# Tuning a helical minibinder against a phosphonate transporter

The starting design is a 68-residue minibinder that rests its second and third helices against a phosphonate transporter from Pseudomonadota, or possibly one domain of it.

Target: MQNISHALETLTNEQLNSLDFGVIGFDDEGMVKVYNAYESKVAGLSLESVIDADLFNSVAPCMNNFMVAQKIEDAIDESSELDEIMDYVLTLKMKPTRVKLRLLSSTQLTYSYVLILRS

Starting binder: DLDLIEEEVKEVEKLFKLIKKYDPEIAKDYKKQFDGDYEHVGKDPKFTLKAIKIIVKEMKDYYKELKQ

The predicted pose of the binder on its target:
Amino acid sequence: MQNISHALETLTNEQLNSLDFGVIGFDDEGMVKVYNAYESKVAGLSLESVIDADLFNSVAPCMNNFMVAQKIEDAIDESSELDEIMDYVLTLKMKPTRVKLRLLSSTQLTYSYVLILRS
Amino acid sequence: DLDLIEEEVKEVEKLFKLIKKYDPEIAKDYKKQFDGDYEHVGKDPKFTLKAIKIIVKEMKDYYKELKQ
């Protein structure tokens, strides 16, 4: 399989910011390290305020649950591969939106990712 | 605490019915997310409560917007 996760980490900043879906990458401590222009615009949060912030406790607490945060943390702790797509209600600034989340974690990746596809 | 969790269960059922009248698909999805977290109550009731309280708060805030 060509690893879609590998493709994400080879993108230039220009390519990453030209995507038509949201990209959030974070380290094993949950600190945001990747945040593309699409997500910044839709969520209304600046790159500066989000980078190095705690994803699940500060940036997106609506994802700090068993369906998203714990599932990724379990994959990290088990050194297992995670690539799952799920329907989700994402609430940012009190505005619920039905999205598809794609959860990515791999021992071959620098970061874990939440991809946010808005319909 | 299980008593606090029971209160959140009652609240989500109330909010589901209220939101459903305006936005049935969002109501259904919120309830599914609530239930997905609630099913772990036996494993970690404290984290379950934290997770479901966020959902209930989001539903309350959304219903207030829908009523306007």

Helix 2 runs from the target's strand residues V89 and R98 to its loop around F66. Helix 3 reaches that loop too, along with target P61, T91, M94 and P96. All structures and binding effects here, however believable, are computed and not measured. Each candidate mutates the best design so far and is compared with it.

## 1. Y62→R

Binder Y62 lies against target P96. Arginine here is predicted to diminish binding, and no reliable pose emerges. Aromatic rings stack well on proline, which a flexible, charged chain probably cannot match.

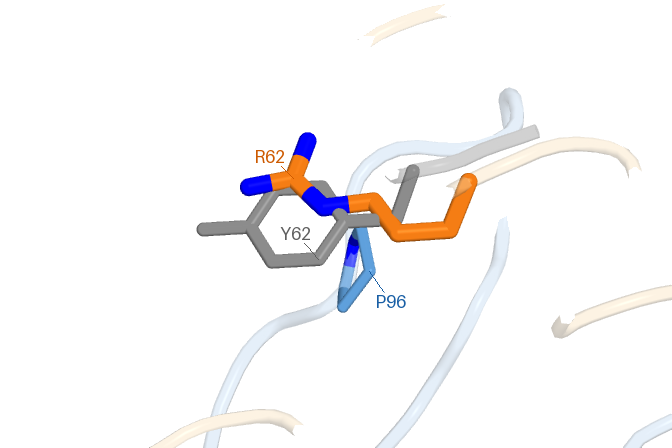
Y62→R beside target P96, with the old side chain gray, the new one orange and target residues blue. In every panel, a dashed line is a polar contact in that particular model; the discussion ignores those that don't recur across predictions.

## 2. Q33→S/F47→Y/E58→W

Binder Q33 touches target M67, Y88 and V89 and hydrogen-bonds to the V89 backbone. F47 sits on target N64, N65 and F66, and E58 on target T91. This candidate is less likely to bind, by the model. Its placement is uncertain and no mutation can be singled out, though serine may be too short for glutamine's hydrogen bond.

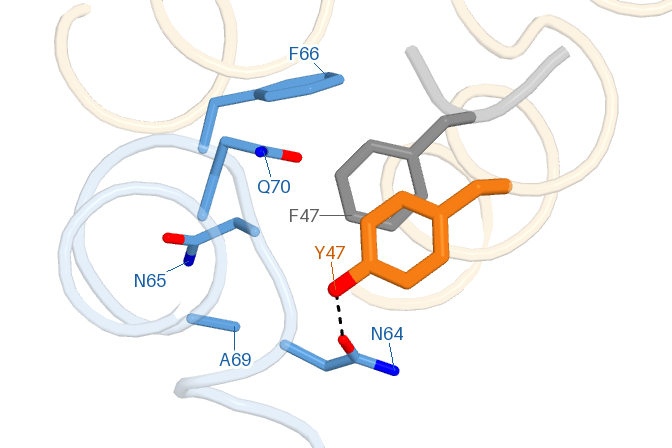
F47→Y with target N64, N65, F66, A69 and Q70.

## 3. A51→S/E58→Q

Binder A51 contacts target N65, while E58 meets target T91. The pair is predicted to be damaging. Both changes are chemically modest, and without a dependable pose the cause stays unclear.

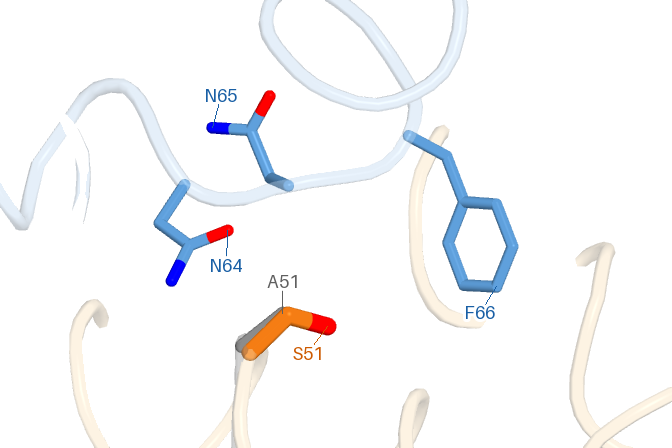
A51→S near target N64, N65 and F66.

## 4. Y30→M/K43→R

Binder Y30 covers target V89 and P96 and hydrogen-bonds to T91, whereas K43 has no consistent partner. Together, the mutations are predicted to boost binding greatly, and both are kept.

M30 retains the V89 and P96 contacts without the hydrogen bond. R43 lies on target F66 and forms a salt bridge with D74. Binder D37 and E25 also gain backbone-involving hydrogen bonds to target M67 and R98, respectively, while a few packing contacts lapse. Arginine's flat, charged end plausibly suits a ring beside an acid, but either mutation could contribute.

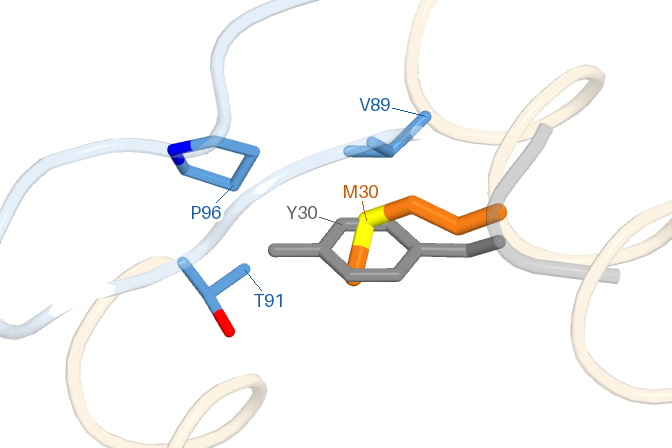
Y30→M against target V89, T91 and P96.

## 5. D37→S

Binder D37 nestles against target N65, F66 and M67, hydrogen-bonding to the backbone of the last two. The model finds the serine version less likely to bind. S37 only grazes N65 and F66, presumably lacking the reach and paired oxygens that let aspartate hold this loop.

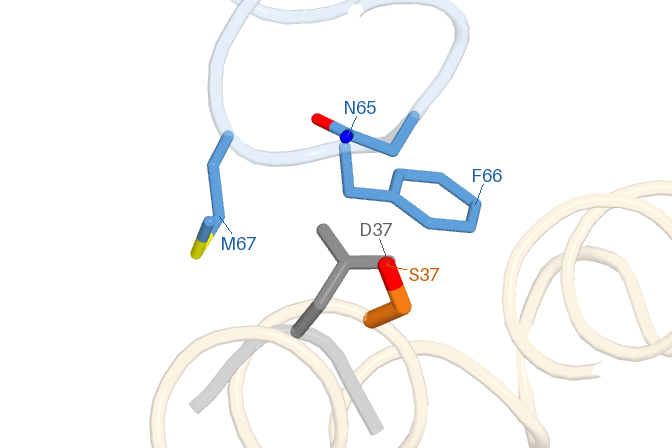
D37→S at target N65, F66 and M67.

## 6. I54→W

Binder I54 rests on target P61. Tryptophan is predicted to be tolerated, with no clear gain, so isoleucine stays. The ring extends to target C62, while binder I26 loses target V89. There seems to be room here, but bulk alone buys little.

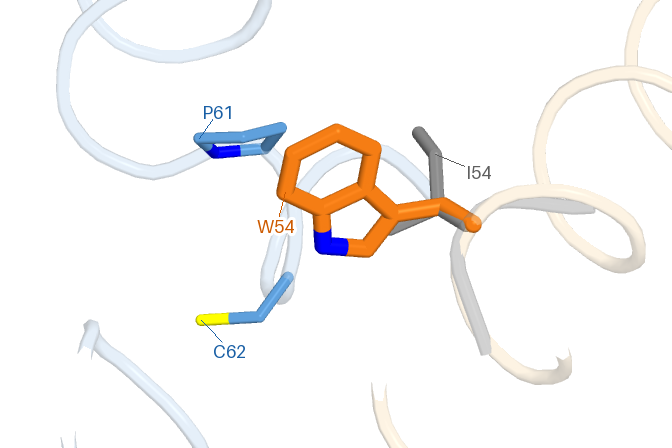
I54→W over target P61 and C62.

## 7. I26→D

Binder I26 fits against target V89, P96 and R98. Aspartate is predicted to be severely damaging, and the model cannot settle on a pose. Even with R98 nearby, a carboxylate is probably a poor cover for this largely nonpolar patch.

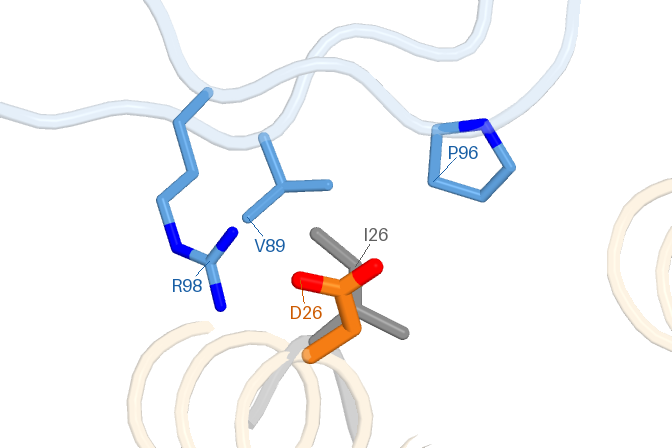
I26→D, overlaid on the earlier design's pose, with target V89, P96 and R98.

## 8. A51→M

Binder A51 now only brushes target N64. With methionine, the design is more likely to bind, by the model, and the mutation carries forward. M51 reaches target N65 and F66, and binder F47 picks up target Q70, although D37 no longer packs against F66. The longer side chain likely fills space that alanine leaves open.

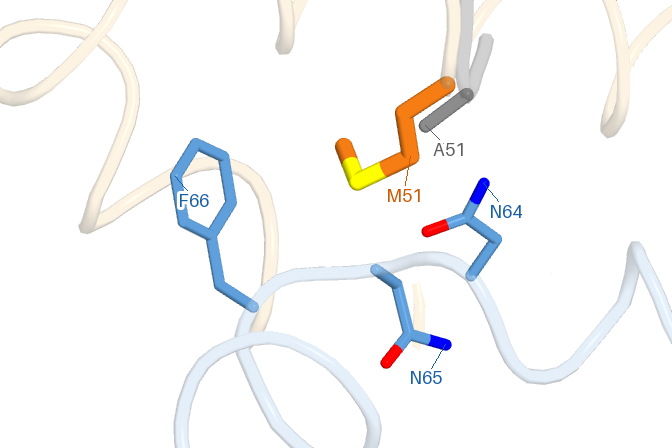
A51→M beside target N64, N65 and F66.

## 9. R43→Q

Binder R43 leans on target F66 and pairs with D74. The swap is predicted to diminish binding. Q43 loses the salt bridge and scarcely meets F66, and binder F47 loses target Q70. This suggests that arginine's length and charge both matter.

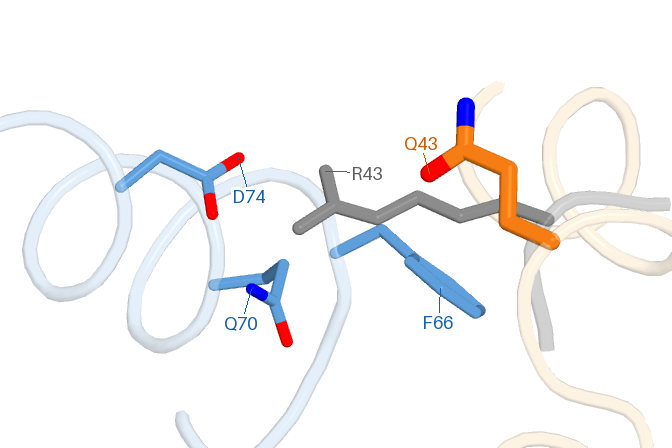
R43→Q with target F66, Q70 and D74.

## 10. H40→N/I54→Y/E65→T

Binder H40 touches target F66, I54 touches target P61, and E65 only skims target M94. The combination is predicted to be advantageous and becomes the best design so far.

N40 keeps F66, Y54 spans target P61 and C62, and T65 has no steady partner. Binder D61 also regains contact with target M94. Tyrosine on proline is a tempting explanation, but tryptophan touches the same residues without a predicted gain, so the credit remains unassigned.

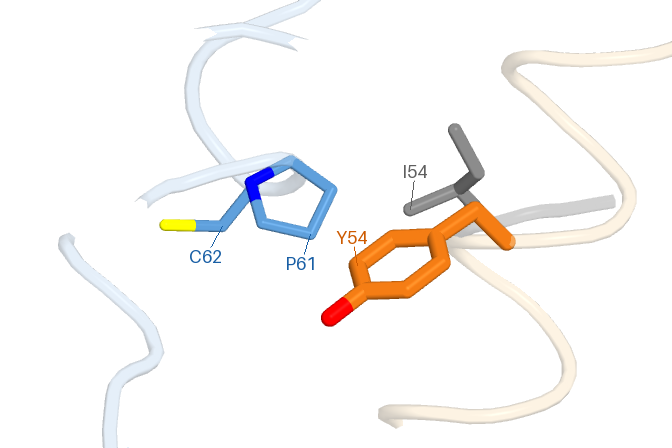
I54→Y over target P61 and C62.

## 11. D29→I

Binder D29 forms a salt bridge with target R98. Isoleucine is predicted to diminish binding sharply. I29 touches target D87, Y88, V89 and R98, but the salt bridge is gone. So are binder E25's hydrogen bond to R98 and the contacts of I26 and M30 with target P96. The added packing apparently cannot replace a charge pair that helps position helix 2.

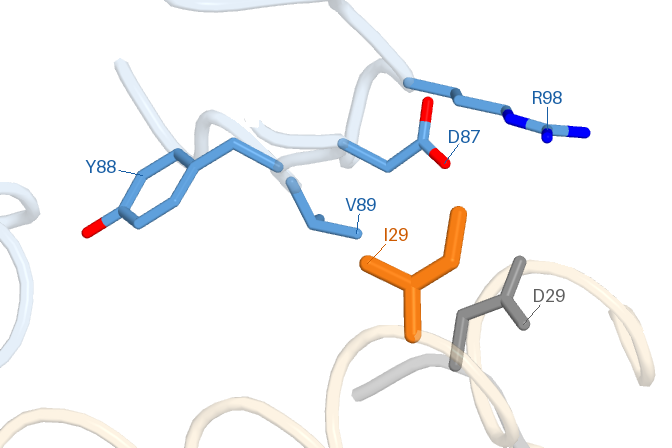
D29→I among target D87, Y88, V89 and R98.

## 12. D29→I/G36→S

Binder D29 pairs with target R98, and G36 has no regular contact. By the model, this candidate is far less likely to bind. I29 meets target V89 and R98, while S36 hardly reaches target M67. The missing salt bridge is again the likely cause.

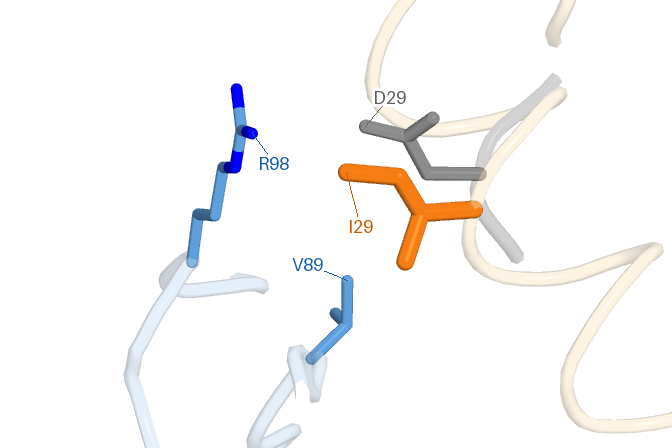
D29→I next to target V89 and R98.

## 13. E11→K/D29→I/M51→A

Binder E11, on helix 1, has no steady target contact. D29 pairs with target R98, and M51 covers target N65 and F66. The trio is predicted to be damaging. K11 finds no partner, A51 keeps only N65, and I29 again trades the salt bridge for packing. The contacts do not explain why the predicted drop is smaller than with D29→I alone.

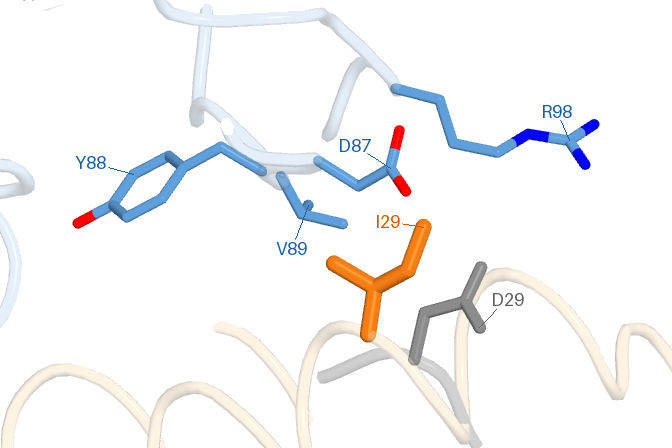
D29→I with target D87, Y88, V89 and R98.

## 14. E11→K/E25→K/I26→T

Binder E11 lacks a partner, E25 makes a backbone hydrogen bond with target R98, and I26 covers target V89, P96 and R98. The changes are predicted to diminish binding heavily. K25 puts positive charge near R98, T26 retains only P96, and binder M30 loses V89. Thinner nonpolar cover and charge repulsion could both be responsible.

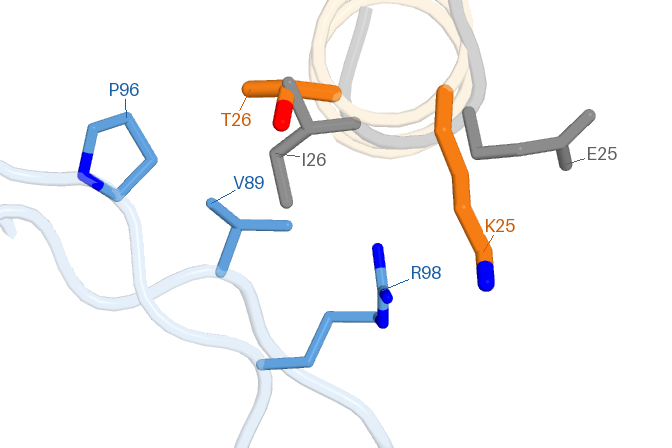
I26→T and E25→K near target V89, P96 and R98.

## 15. G36→S/M51→A/E58→A

Binder G36 has no steady partner, M51 contacts target N65 and F66, and E58 contacts target C62 and T91. This set is predicted to be tolerated, about level with the best design so far, and is not adopted.

S36 gains target M67, while A51 keeps only N65 and A58 only T91. Binder R43 adds target Q70, but D37 loses its hydrogen bond to M67. Gains and losses may simply cancel.

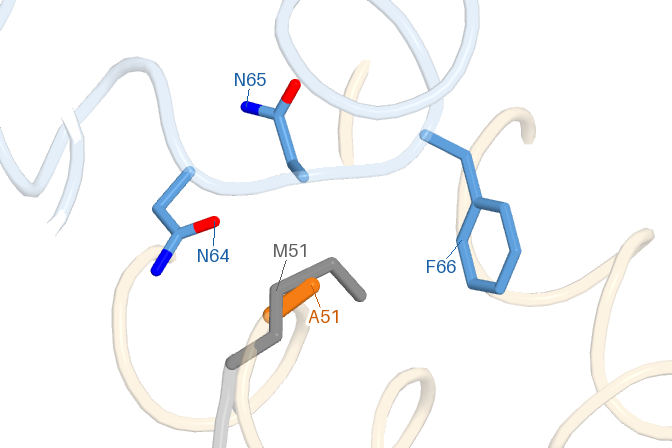
M51→A beside target N64, N65 and F66.

## 16. E25→Q/D37→L/M51→H

Binder E25 hydrogen-bonds with target R98, D37 grips the backbone of target F66 and M67, and M51 lies on target N65 and F66. The model rates this candidate much less likely to bind.

Q25 scarcely contacts R98, and L37 keeps only N65. H51 touches target C62 and hydrogen-bonds to N65 and the N64 backbone. Leucine's side chain cannot hydrogen-bond, making it a natural suspect given candidate 5, though it is not tested alone.

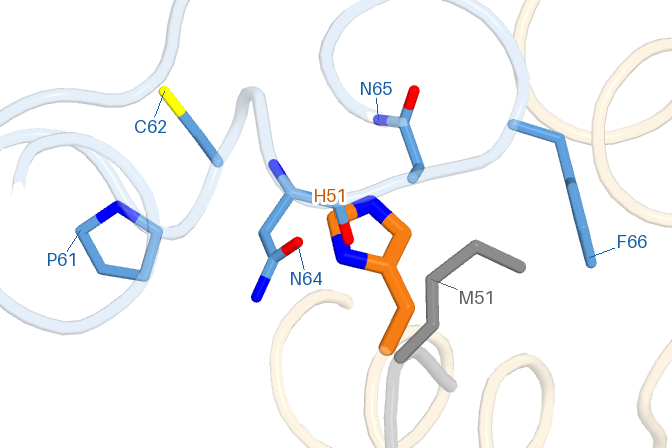
M51→H with target P61, C62, N64, N65 and F66.

## 17. E25→K/K32→R

Binder E25 makes its backbone hydrogen bond with target R98, while K32 has no lasting contact. Predicted binding is essentially unchanged, and neither mutation is kept. K25 preserves the bond, which apparently needs no particular side chain, and R32 remains unengaged. This points toward I26→T as the larger problem in candidate 14.

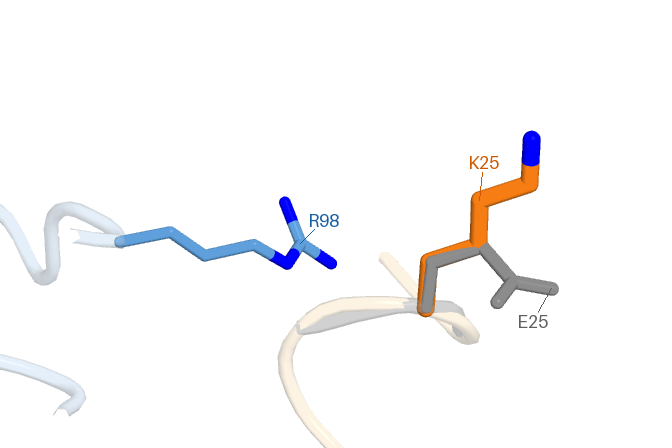
E25→K beside target R98.

## 18. D29→I/F47→Y

Binder D29 pairs with target R98, and F47 sits among target N64, N65, F66 and Q70. The mutations are predicted to be highly damaging, leaving no trustworthy pose. D29→I alone could account for the drop. Both candidates with F47→Y lack a clear pose, so its hydroxyl may fit poorly, but neither isolates it.

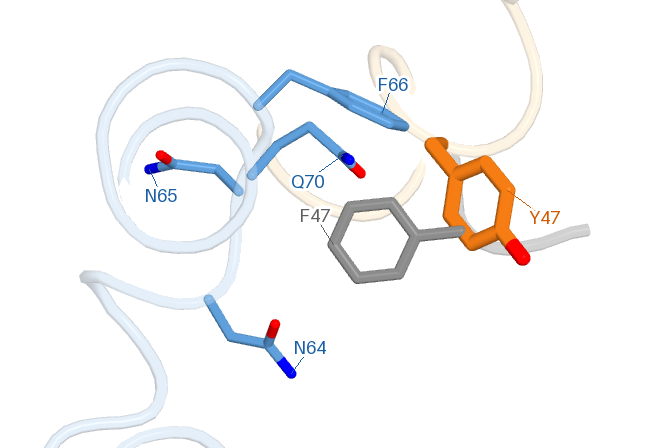
F47→Y among target N64, N65, F66 and Q70.

## The final design and what this target wants

The overall best is candidate 10, carrying Y30→M/H40→N/K43→R/A51→M/I54→Y/E65→T. Its interface is confidently modelled, and it is predicted to be far more likely to bind than the starting design.

Final binder: DLDLIEEEVKEVEKLFKLIKKYDPEIAKDMKKQFDGDYENVGRDPKFTLKMIKYIVKEMKDYYKTLKQ

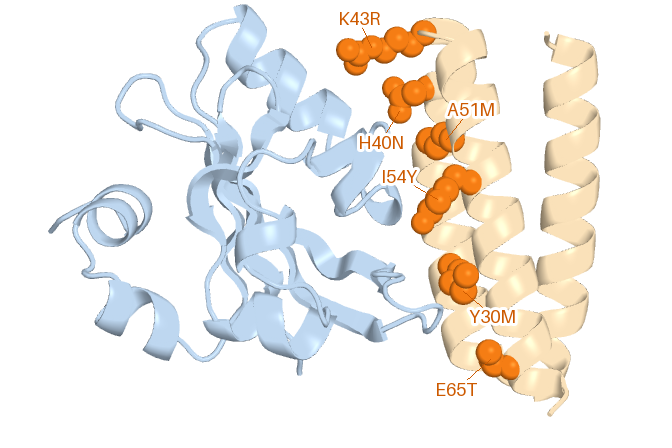
The final complex, with the target pale blue, the binder pale orange and side chains that differ from the start as orange spheres.

The predictions favor a charge pair at each end of helix 2: binder D29 with target R98, and binder R43 with target D74 and the F66 ring. Between them, aspartate at binder position 37 holds the target's loop backbone. Binder Q33 bonds to the target V89 backbone, though its importance is not tested separately.

Over target V89 and P96, they favor nonpolar cover from binder I26 and M30, with the Y62 ring against P96. Near target F66, binder F47 is worth retaining and methionine helps at 51, although alanine is tolerated in one combination. Binder position 54 accepts large aromatics, and 25 can take lysine.

The changes to avoid, by these predictions, are charge in place of binder I26 or Y62, and any trade of the salt bridges or D37's hydrogen bonds for shorter or greasier side chains, even when the replacement touches more of the target.